Engineer: The target is a bacterial PIN domain-containing protein: MGRRYLLDTHVLIWALTEPERLSPRVRALLEDPDTPLLVSSASAWEMATKHRLGKLSGAEAVLEGLEGHLSRLGAEELPIRLAHALLAGRLPGEQRDPFDRILAAQSLVEGLVLLTTDRAFPSFGVETLW

The starting nanobody, numbered sequentially along its chain, is: EVQLLESGGGLVQPGGSLRLSCAASGFTRNLGIMSWVRQAPGKGPEWVSGIKDLILETYYADSVKGRFTISRDNSKNTLYLQMNSLRAEDTAVYYCARLWRDDDGFLIDYRGQGTLVTVSS

Computed backbone of the complex, before any changes:
């Protein structure tokens, strides 16, 4: 059993729209057909929220038909479960983006490697790759 | 192993039409831009059109907008370029390629052998 990878929201956006912004290592991993890829429903929530608030311009191409985009990427949706939500609320730290807390919790509960550039995630004990 | 094979080139009069095909194999997850690039005799390569497979967005150089249409047939893994209202300046070898955007332009990691399009009276 190989490792399973969870995409953080910006990595998902870049994979779909600006793959030149991905590291060569992450790009190769995403293009490998044997790599199990997961995308959290929290990322869909994050993108839709930030787009509505004007904080994520140009996201309409990603949000429109997102299920089809994930299918073409070969990524499986990871729903938020009770264990994910409870751990996200309990993670230490005074202030953290709730979407990031869900991704961290899902990574820990499901034993996933999170594809991200954000150095905040290792401080939660999450294994990351870039 | 990725392989790209173009077909459909030929001689056509100004105002005519051609449809180019590119049979692609070996891609499983394609994050790059599938594109048509052309090279006229004595000139450097010119990007013509591209499609981002994952989100199905299409892009065109200004010189061909409204005349050329890029498309994909997902069931046959084939890229097409429908070229209408052809002009003498469209004469070139047309290549099917995968491109990545770069700070200074684009980087091609896979390219076919090309197919010649000649537009002449």
């Amino acid at each position: 059993m190989g490792r399973r990878y969870l995409l953080d929201t910006h990595v998902l956006i870049w994979a779909l729209t600006e793959p030149e912004r991905l590291s060569p290592r992450v790009r190769a991993l995403l293009e490998d057909p044997d790599t199990p890829l997961l995308v959290s429903s929290a990322s869909a929530w994050e993108m839709a929220t930030k787009h509505r608030l004007g904080k994520l311009s140009g996201a309409e191409a990603v949000l429109e038909g997102l299920e089809g985009h994930l299918s073409r990427l070969g990524a499986e949706e990871l729903p938020i479960r009770l264990a994910h939500a409870l751990l996200a609320g309990r993670l230490p730290g005074e202030q953290r983006d709730p979407f990031d807390r869900i991704l961290a919790a899902q990574s820990l509960v499901e034993g996933l490697v999170l594809l991200t550039t954000d150095r905040a995630f290792p401080s939660f004990g999450v294994e990351t790759l870039w | 192993e990725v392989q790209l094979l173009e077909s459909g080139g030929g001689l056509v009069q100004p105002g005519g039409s051609l449809r180019l095909s590119c049979a692609a194999s070996g891609f499983t997850r394609n994050l790059g831009i599938m594109s048509w690039v052309r090279q006229a005799p004595g000139k450097g390569p010119e990007w013509v059109s591209g499609i981002k497979d994952l989100i199905l967005e299409t892009y065109y150089a200004d010189s061909v907008k409204g005349r050329f249409t890029i498309s994909r047939d997902n069931s046959k893994n084939t890229l097409y370029l429908q070229m209408n209202s052809l002009r003498a300046e469209d004469t070139a070898v047309y290549y099917c390629a995968r491109l990545w955007r770069d700070d200074d332009g684009f980087l091609i990691d896979y390219r076919g052998q090309g197919t010649l399009v000649t537009v002449s009276s």

Analyst: All structures and changes in binding here are computed rather than measured.

Engineer: What does D53T+L54Q do?

Analyst: In CDR2, Asp53 grazes target Arg72, while Leu54 rests against target Leu16, Arg72 and Leu73. Predicted affinity falls sharply, so the start remains the running best. The binder cannot be placed reliably. Glutamine may suit that leucine patch poorly, but the two mutations' effects cannot be separated.

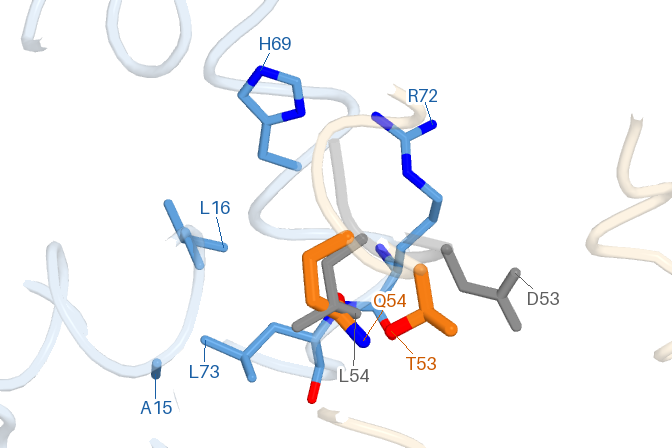
D53T+L54Q near target Leu16, His69, Arg72 and Leu73, with old side chains gray, new ones orange and target residues blue. These views use one predicted model apiece and draw its polar contacts as dashes; the discussion ignores those that don't recur across predictions.

Engineer: And R29I+D53Y?

Analyst: Asp53 changes again, along with CDR1's Arg29, which hydrogen-bonds to the target backbone at Leu30, Asp32, Thr35, Leu73 and Gly74. Computed binding goes far down. Ile29 makes no lasting contact, and Tyr53 only brushes target Arg72. Losing arginine's hydrogen bonds is a likely cause, though tyrosine may contribute.

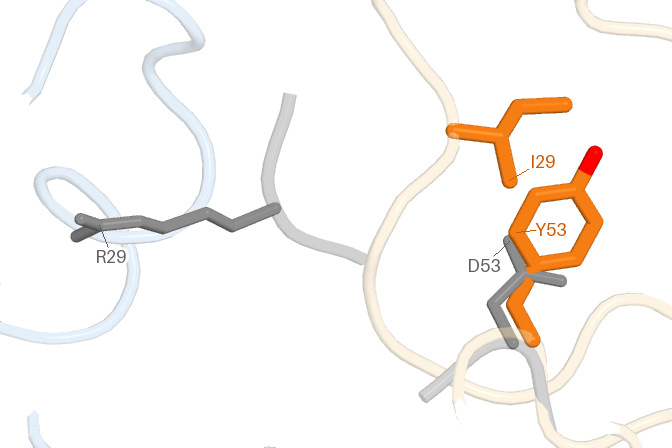
R29I+D53Y, with the old binder overlaid on the new pose.

Engineer: How does K52R fare?

Analyst: Binder Lys52 hydrogen-bonds to the backbone of target Thr17. Predicted affinity rises, making this design the running best. Arg52 lies against target Pro19 and forms a salt bridge with target Glu20, which binder Trp100 and Arg101 also engage through new contacts. Arginine's longer reach and broader charged tip probably help.

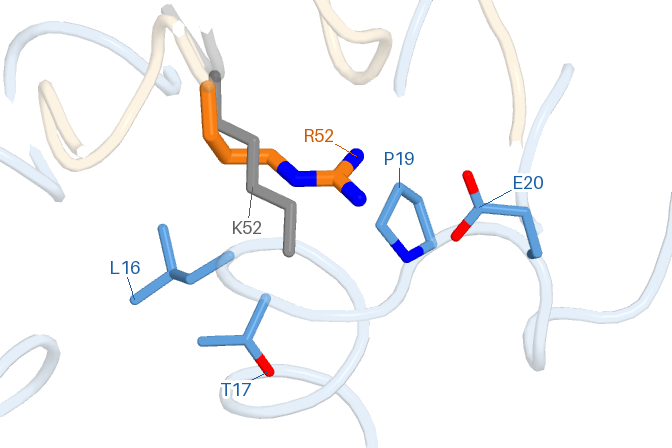
K52R beside target Thr17, Pro19 and Glu20.

Engineer: What about adding T58I+L99V?

Analyst: Neither Thr58 in CDR2 nor Leu99 in CDR3 steadily touches the target. The calculation favors the pair, and both join K52R in the running best. The new side chains also stay off the target, so direct contacts don't explain the gain.

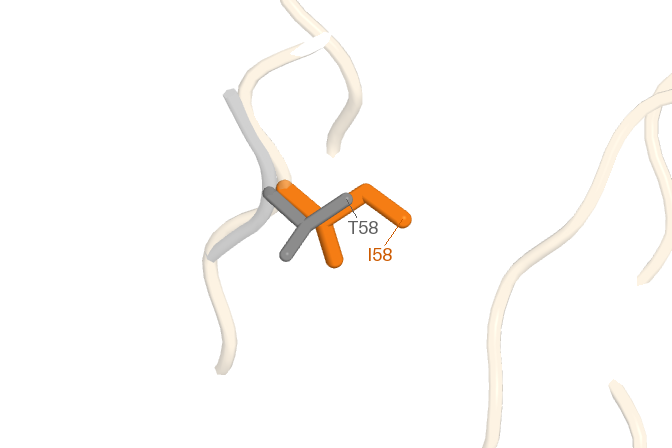
The binder's T58I site.

Engineer: What happens with R52A?

Analyst: Binder Arg52 touches target Thr17 and Pro19 and pairs with Glu20. This is a poorer predicted binder than the running best. Alanine loses those contacts, and binder Trp100 and Arg101 lose interactions with target Glu20, suggesting that arginine also supports its neighbors.

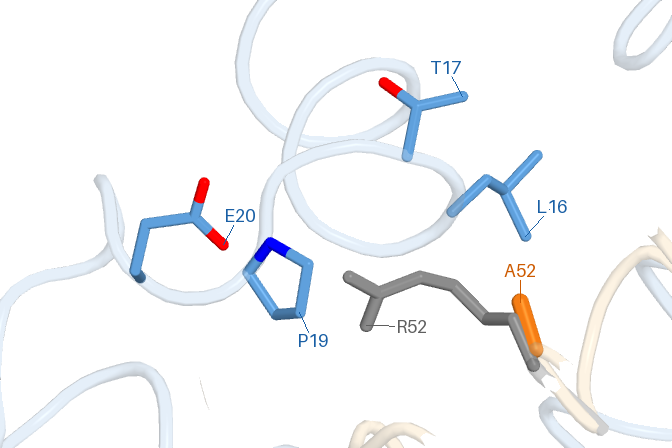
R52A near target Thr17, Pro19 and Glu20.

Engineer: And I55Y?

Analyst: Ile55 in CDR2 sits against target Leu16 and His69. Predicted affinity decreases greatly. Tyrosine keeps both partners and adds target Thr17 and Ala61, so the contacts alone don't explain the drop. Its large ring may be awkward to accommodate.

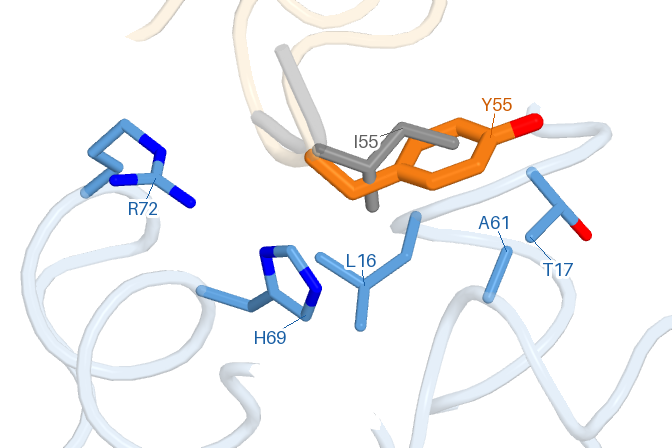
I55Y among target Leu16, Thr17, Ala61 and His69.

Engineer: How does L54A compare?

Analyst: Binder Leu54 covers target Leu16, Arg72 and Leu73. Computed binding goes down. Alanine keeps its backbone hydrogen bonds to target His69 and Arg72, but of the packing partners only Leu16 remains. A methyl group seems too small to cover this patch.

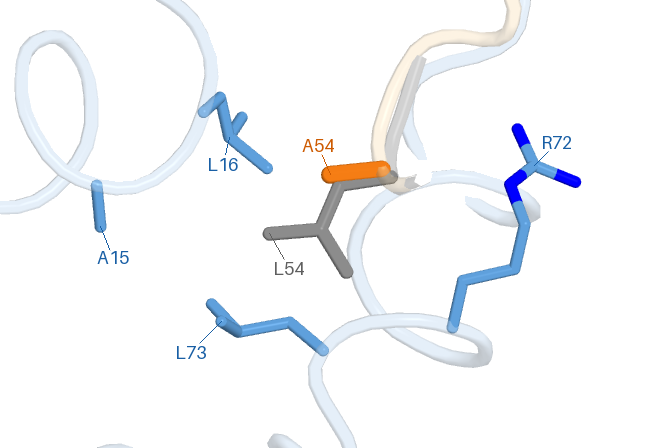
L54A beside target Leu16, Arg72 and Leu73.

Engineer: What does L31Q do?

Analyst: Leu31 in CDR1 nestles among target Ala15, Pro19 and Leu30. The calculation disfavors the mutation. Glutamine touches target Pro19 and Glu31 and hydrogen-bonds to the backbone of target Arg27. That bond apparently fails to repay the lost hydrophobic contact.

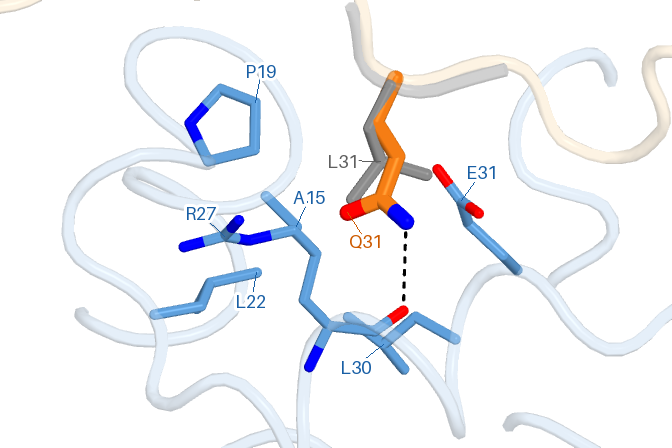
L31Q among target Ala15, Pro19, Arg27, Leu30 and Glu31.

Engineer: And I55S?

Analyst: This replaces the binder isoleucine lying against target Leu16 and His69. Predicted affinity falls. Serine touches Leu16 and hydrogen-bonds to its backbone, but loses His69. Together with the tyrosine result, this suggests a preference for a medium-sized hydrophobic side chain.

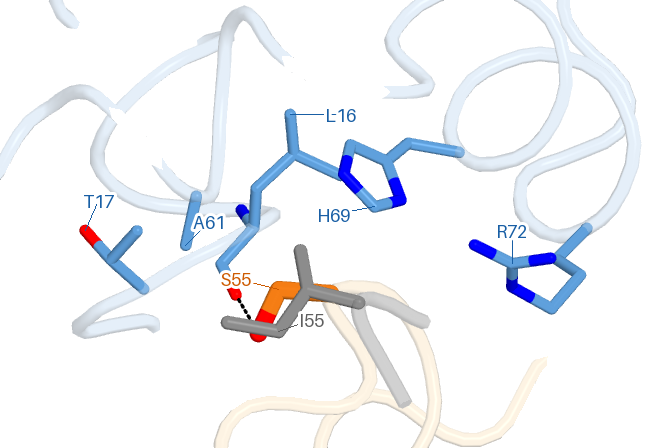
I55S near target Leu16, Thr17 and His69.

Engineer: What about L31E?

Analyst: Binder Leu31 occupies the nonpolar patch of target Ala15, Pro19 and Leu30. The design is a far poorer predicted binder, and no dependable binding arrangement emerges. Burying a charge there, near the target's own Glu31, probably costs more than burying neutral glutamine.

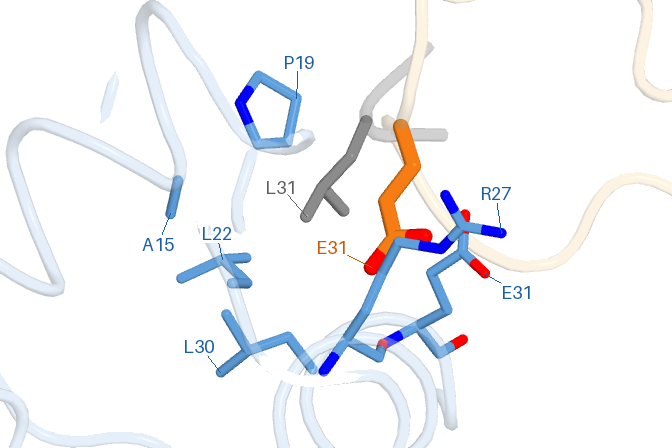
L31E overlaid on the earlier pose, near target Ala15, Pro19, Leu30 and Glu31.

Engineer: How does D53S fare?

Analyst: Binder Asp53 has only glancing contact with target Arg72. Computed binding goes up, and D53S joins K52R, T58I and L99V in the running best. Serine touches that arginine just as lightly, so the contacts offer no clear reason.

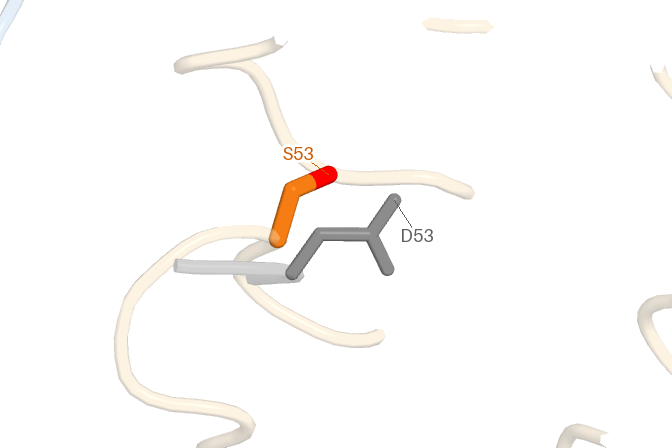
The binder's D53S site.

Engineer: What happens with R98Y+W100Q?

Analyst: In CDR3, Arg98 forms a salt bridge with target Glu31, and Trp100 spans target Pro19, Glu20 and Arg27. The pair is strongly disfavored by the calculation. Tyr98 has no stable contact, while Gln100 keeps only Arg27, hydrogen-bonding to it. The lost charge pair and the lost ring surface could both matter.

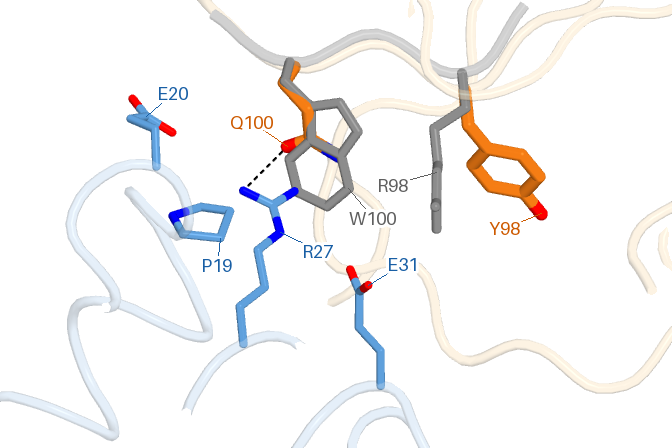
R98Y+W100Q beside target Pro19, Glu20, Arg27 and Glu31.

Engineer: And R52E?

Analyst: Binder Arg52 leans on target Pro19 and pairs with Glu20. Predicted affinity decreases. Glutamate merely skims target Leu16 and Thr17, and CDR3 loses interactions with target Glu20. Alanine behaves similarly, so the missing arginine may explain this without any charge repulsion.

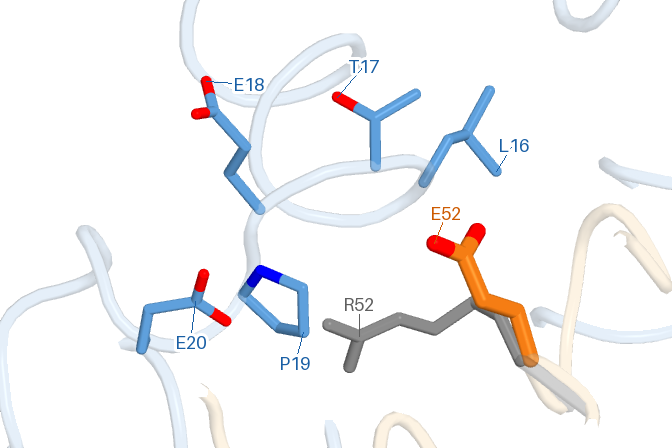
R52E near target Leu16, Thr17, Pro19 and Glu20.

Engineer: What does R29L+R101P do?

Analyst: Binder Arg29 bonds to the target backbone at Asp32, Thr35, Leu73 and Gly74, while binder Arg101 bonds through its own backbone to target Glu20. Computed binding goes down steeply. Leu29 touches only target Glu31, and Pro101 meets Glu20 without the hydrogen bond. Neither leucine's side chain nor proline's backbone can donate such bonds, so either mutation could be responsible.

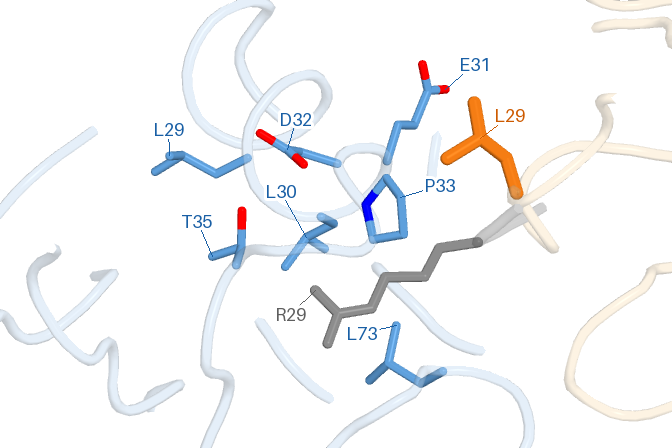
R29L near target Glu31, Asp32, Thr35 and Leu73.

Engineer: How about T28A+L54F?

Analyst: Binder Thr28 touches target Pro33 and hydrogen-bonds to the backbone of target Glu31. Binder Leu54 covers target Leu16, Arg72 and Leu73. Predicted affinity falls. Ala28 loses the hydrogen bond. Phe54 adds target His69, but binder Ile55 and Leu56 lose contact with target His69 and Arg72, respectively. The ring may displace its neighbors, although the missing bond could matter as much.

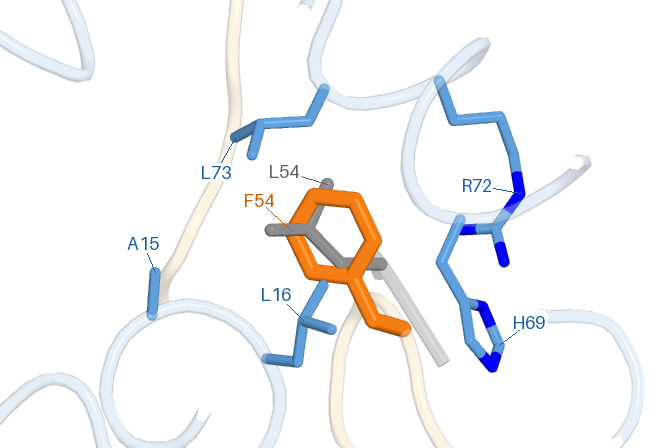
L54F among target Leu16, His69, Arg72 and Leu73.

Engineer: And W100D+R101N?

Analyst: Binder Trp100 lies across target Pro19, Glu20 and Arg27, and binder Arg101 also holds Glu20. The result is a much poorer predicted binder. Asp100 gains a salt bridge with Arg27 but sits near negatively charged Glu20, which Asn101 hardly reaches. Binder Arg52 loses its salt bridge too. Repulsion and lost contacts probably outweigh the new pairing.

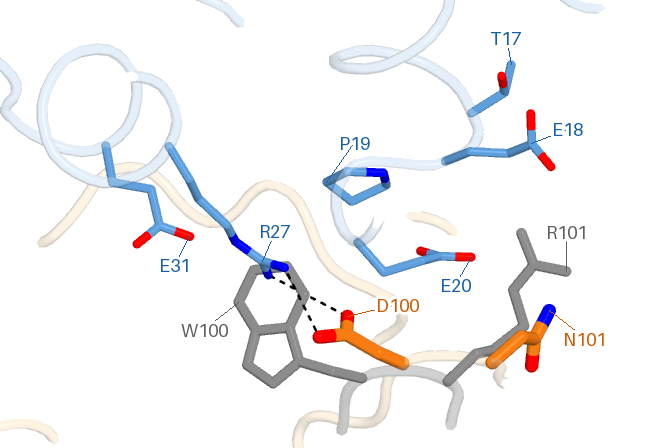
W100D+R101N beside target Pro19, Glu20 and Arg27.

Engineer: Which design is best overall?

Analyst: The one carrying K52R+D53S+T58I+L99V is a far better predicted binder than the start, with a confidently modelled interface. Its sequence is: EVQLLESGGGLVQPGGSLRLSCAASGFTRNLGIMSWVRQAPGKGPEWVSGIRSLILEIYYADSVKGRFTISRDNSKNTLYLQMNSLRAEDTAVYYCARVWRDDDGFLIDYRGQGTLVTVSS

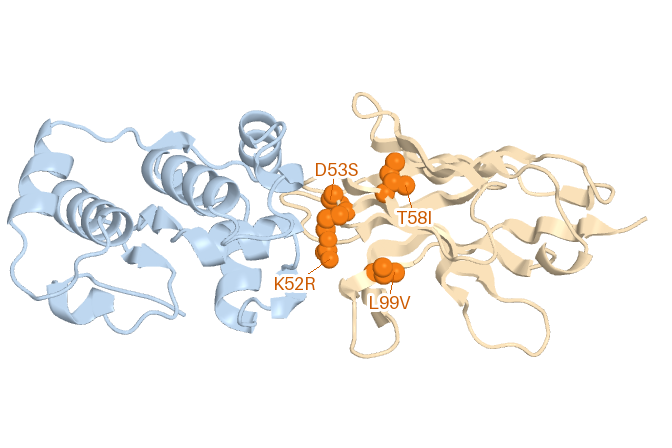
The final complex, with the target pale blue, the binder pale orange and side chains differing from the start as orange spheres.

Engineer: What does this target want from a binder?

Analyst: The predictions favor hydrophobic packing flanked by well-placed arginines. In CDR1, that means Leu31 on target Pro19 and Leu30, and Arg29 donating hydrogen bonds to the target backbone. In CDR2, it means Arg52 paired with target Glu20, and medium-sized aliphatic Leu54 and Ile55 around target Leu16. In CDR3, it means Arg98 paired with target Glu31, Trp100's broad ring across target Pro19, Glu20 and Arg27, and Arg101 against Glu20. The evidence for binder positions 29, 98, 100 and 101 comes only from paired mutations, so their individual importance is less certain.

The calculation also favors binder Ser53, and Ile58 together with Val99, despite little or no target contact. It disfavors polar or acidic residues at binder position 31, replacing Arg52, shrinking Leu54 or Ile55, and tyrosine at 55. In these predictions, a new hydrogen bond or salt bridge does not make up for giving away hydrophobic packing.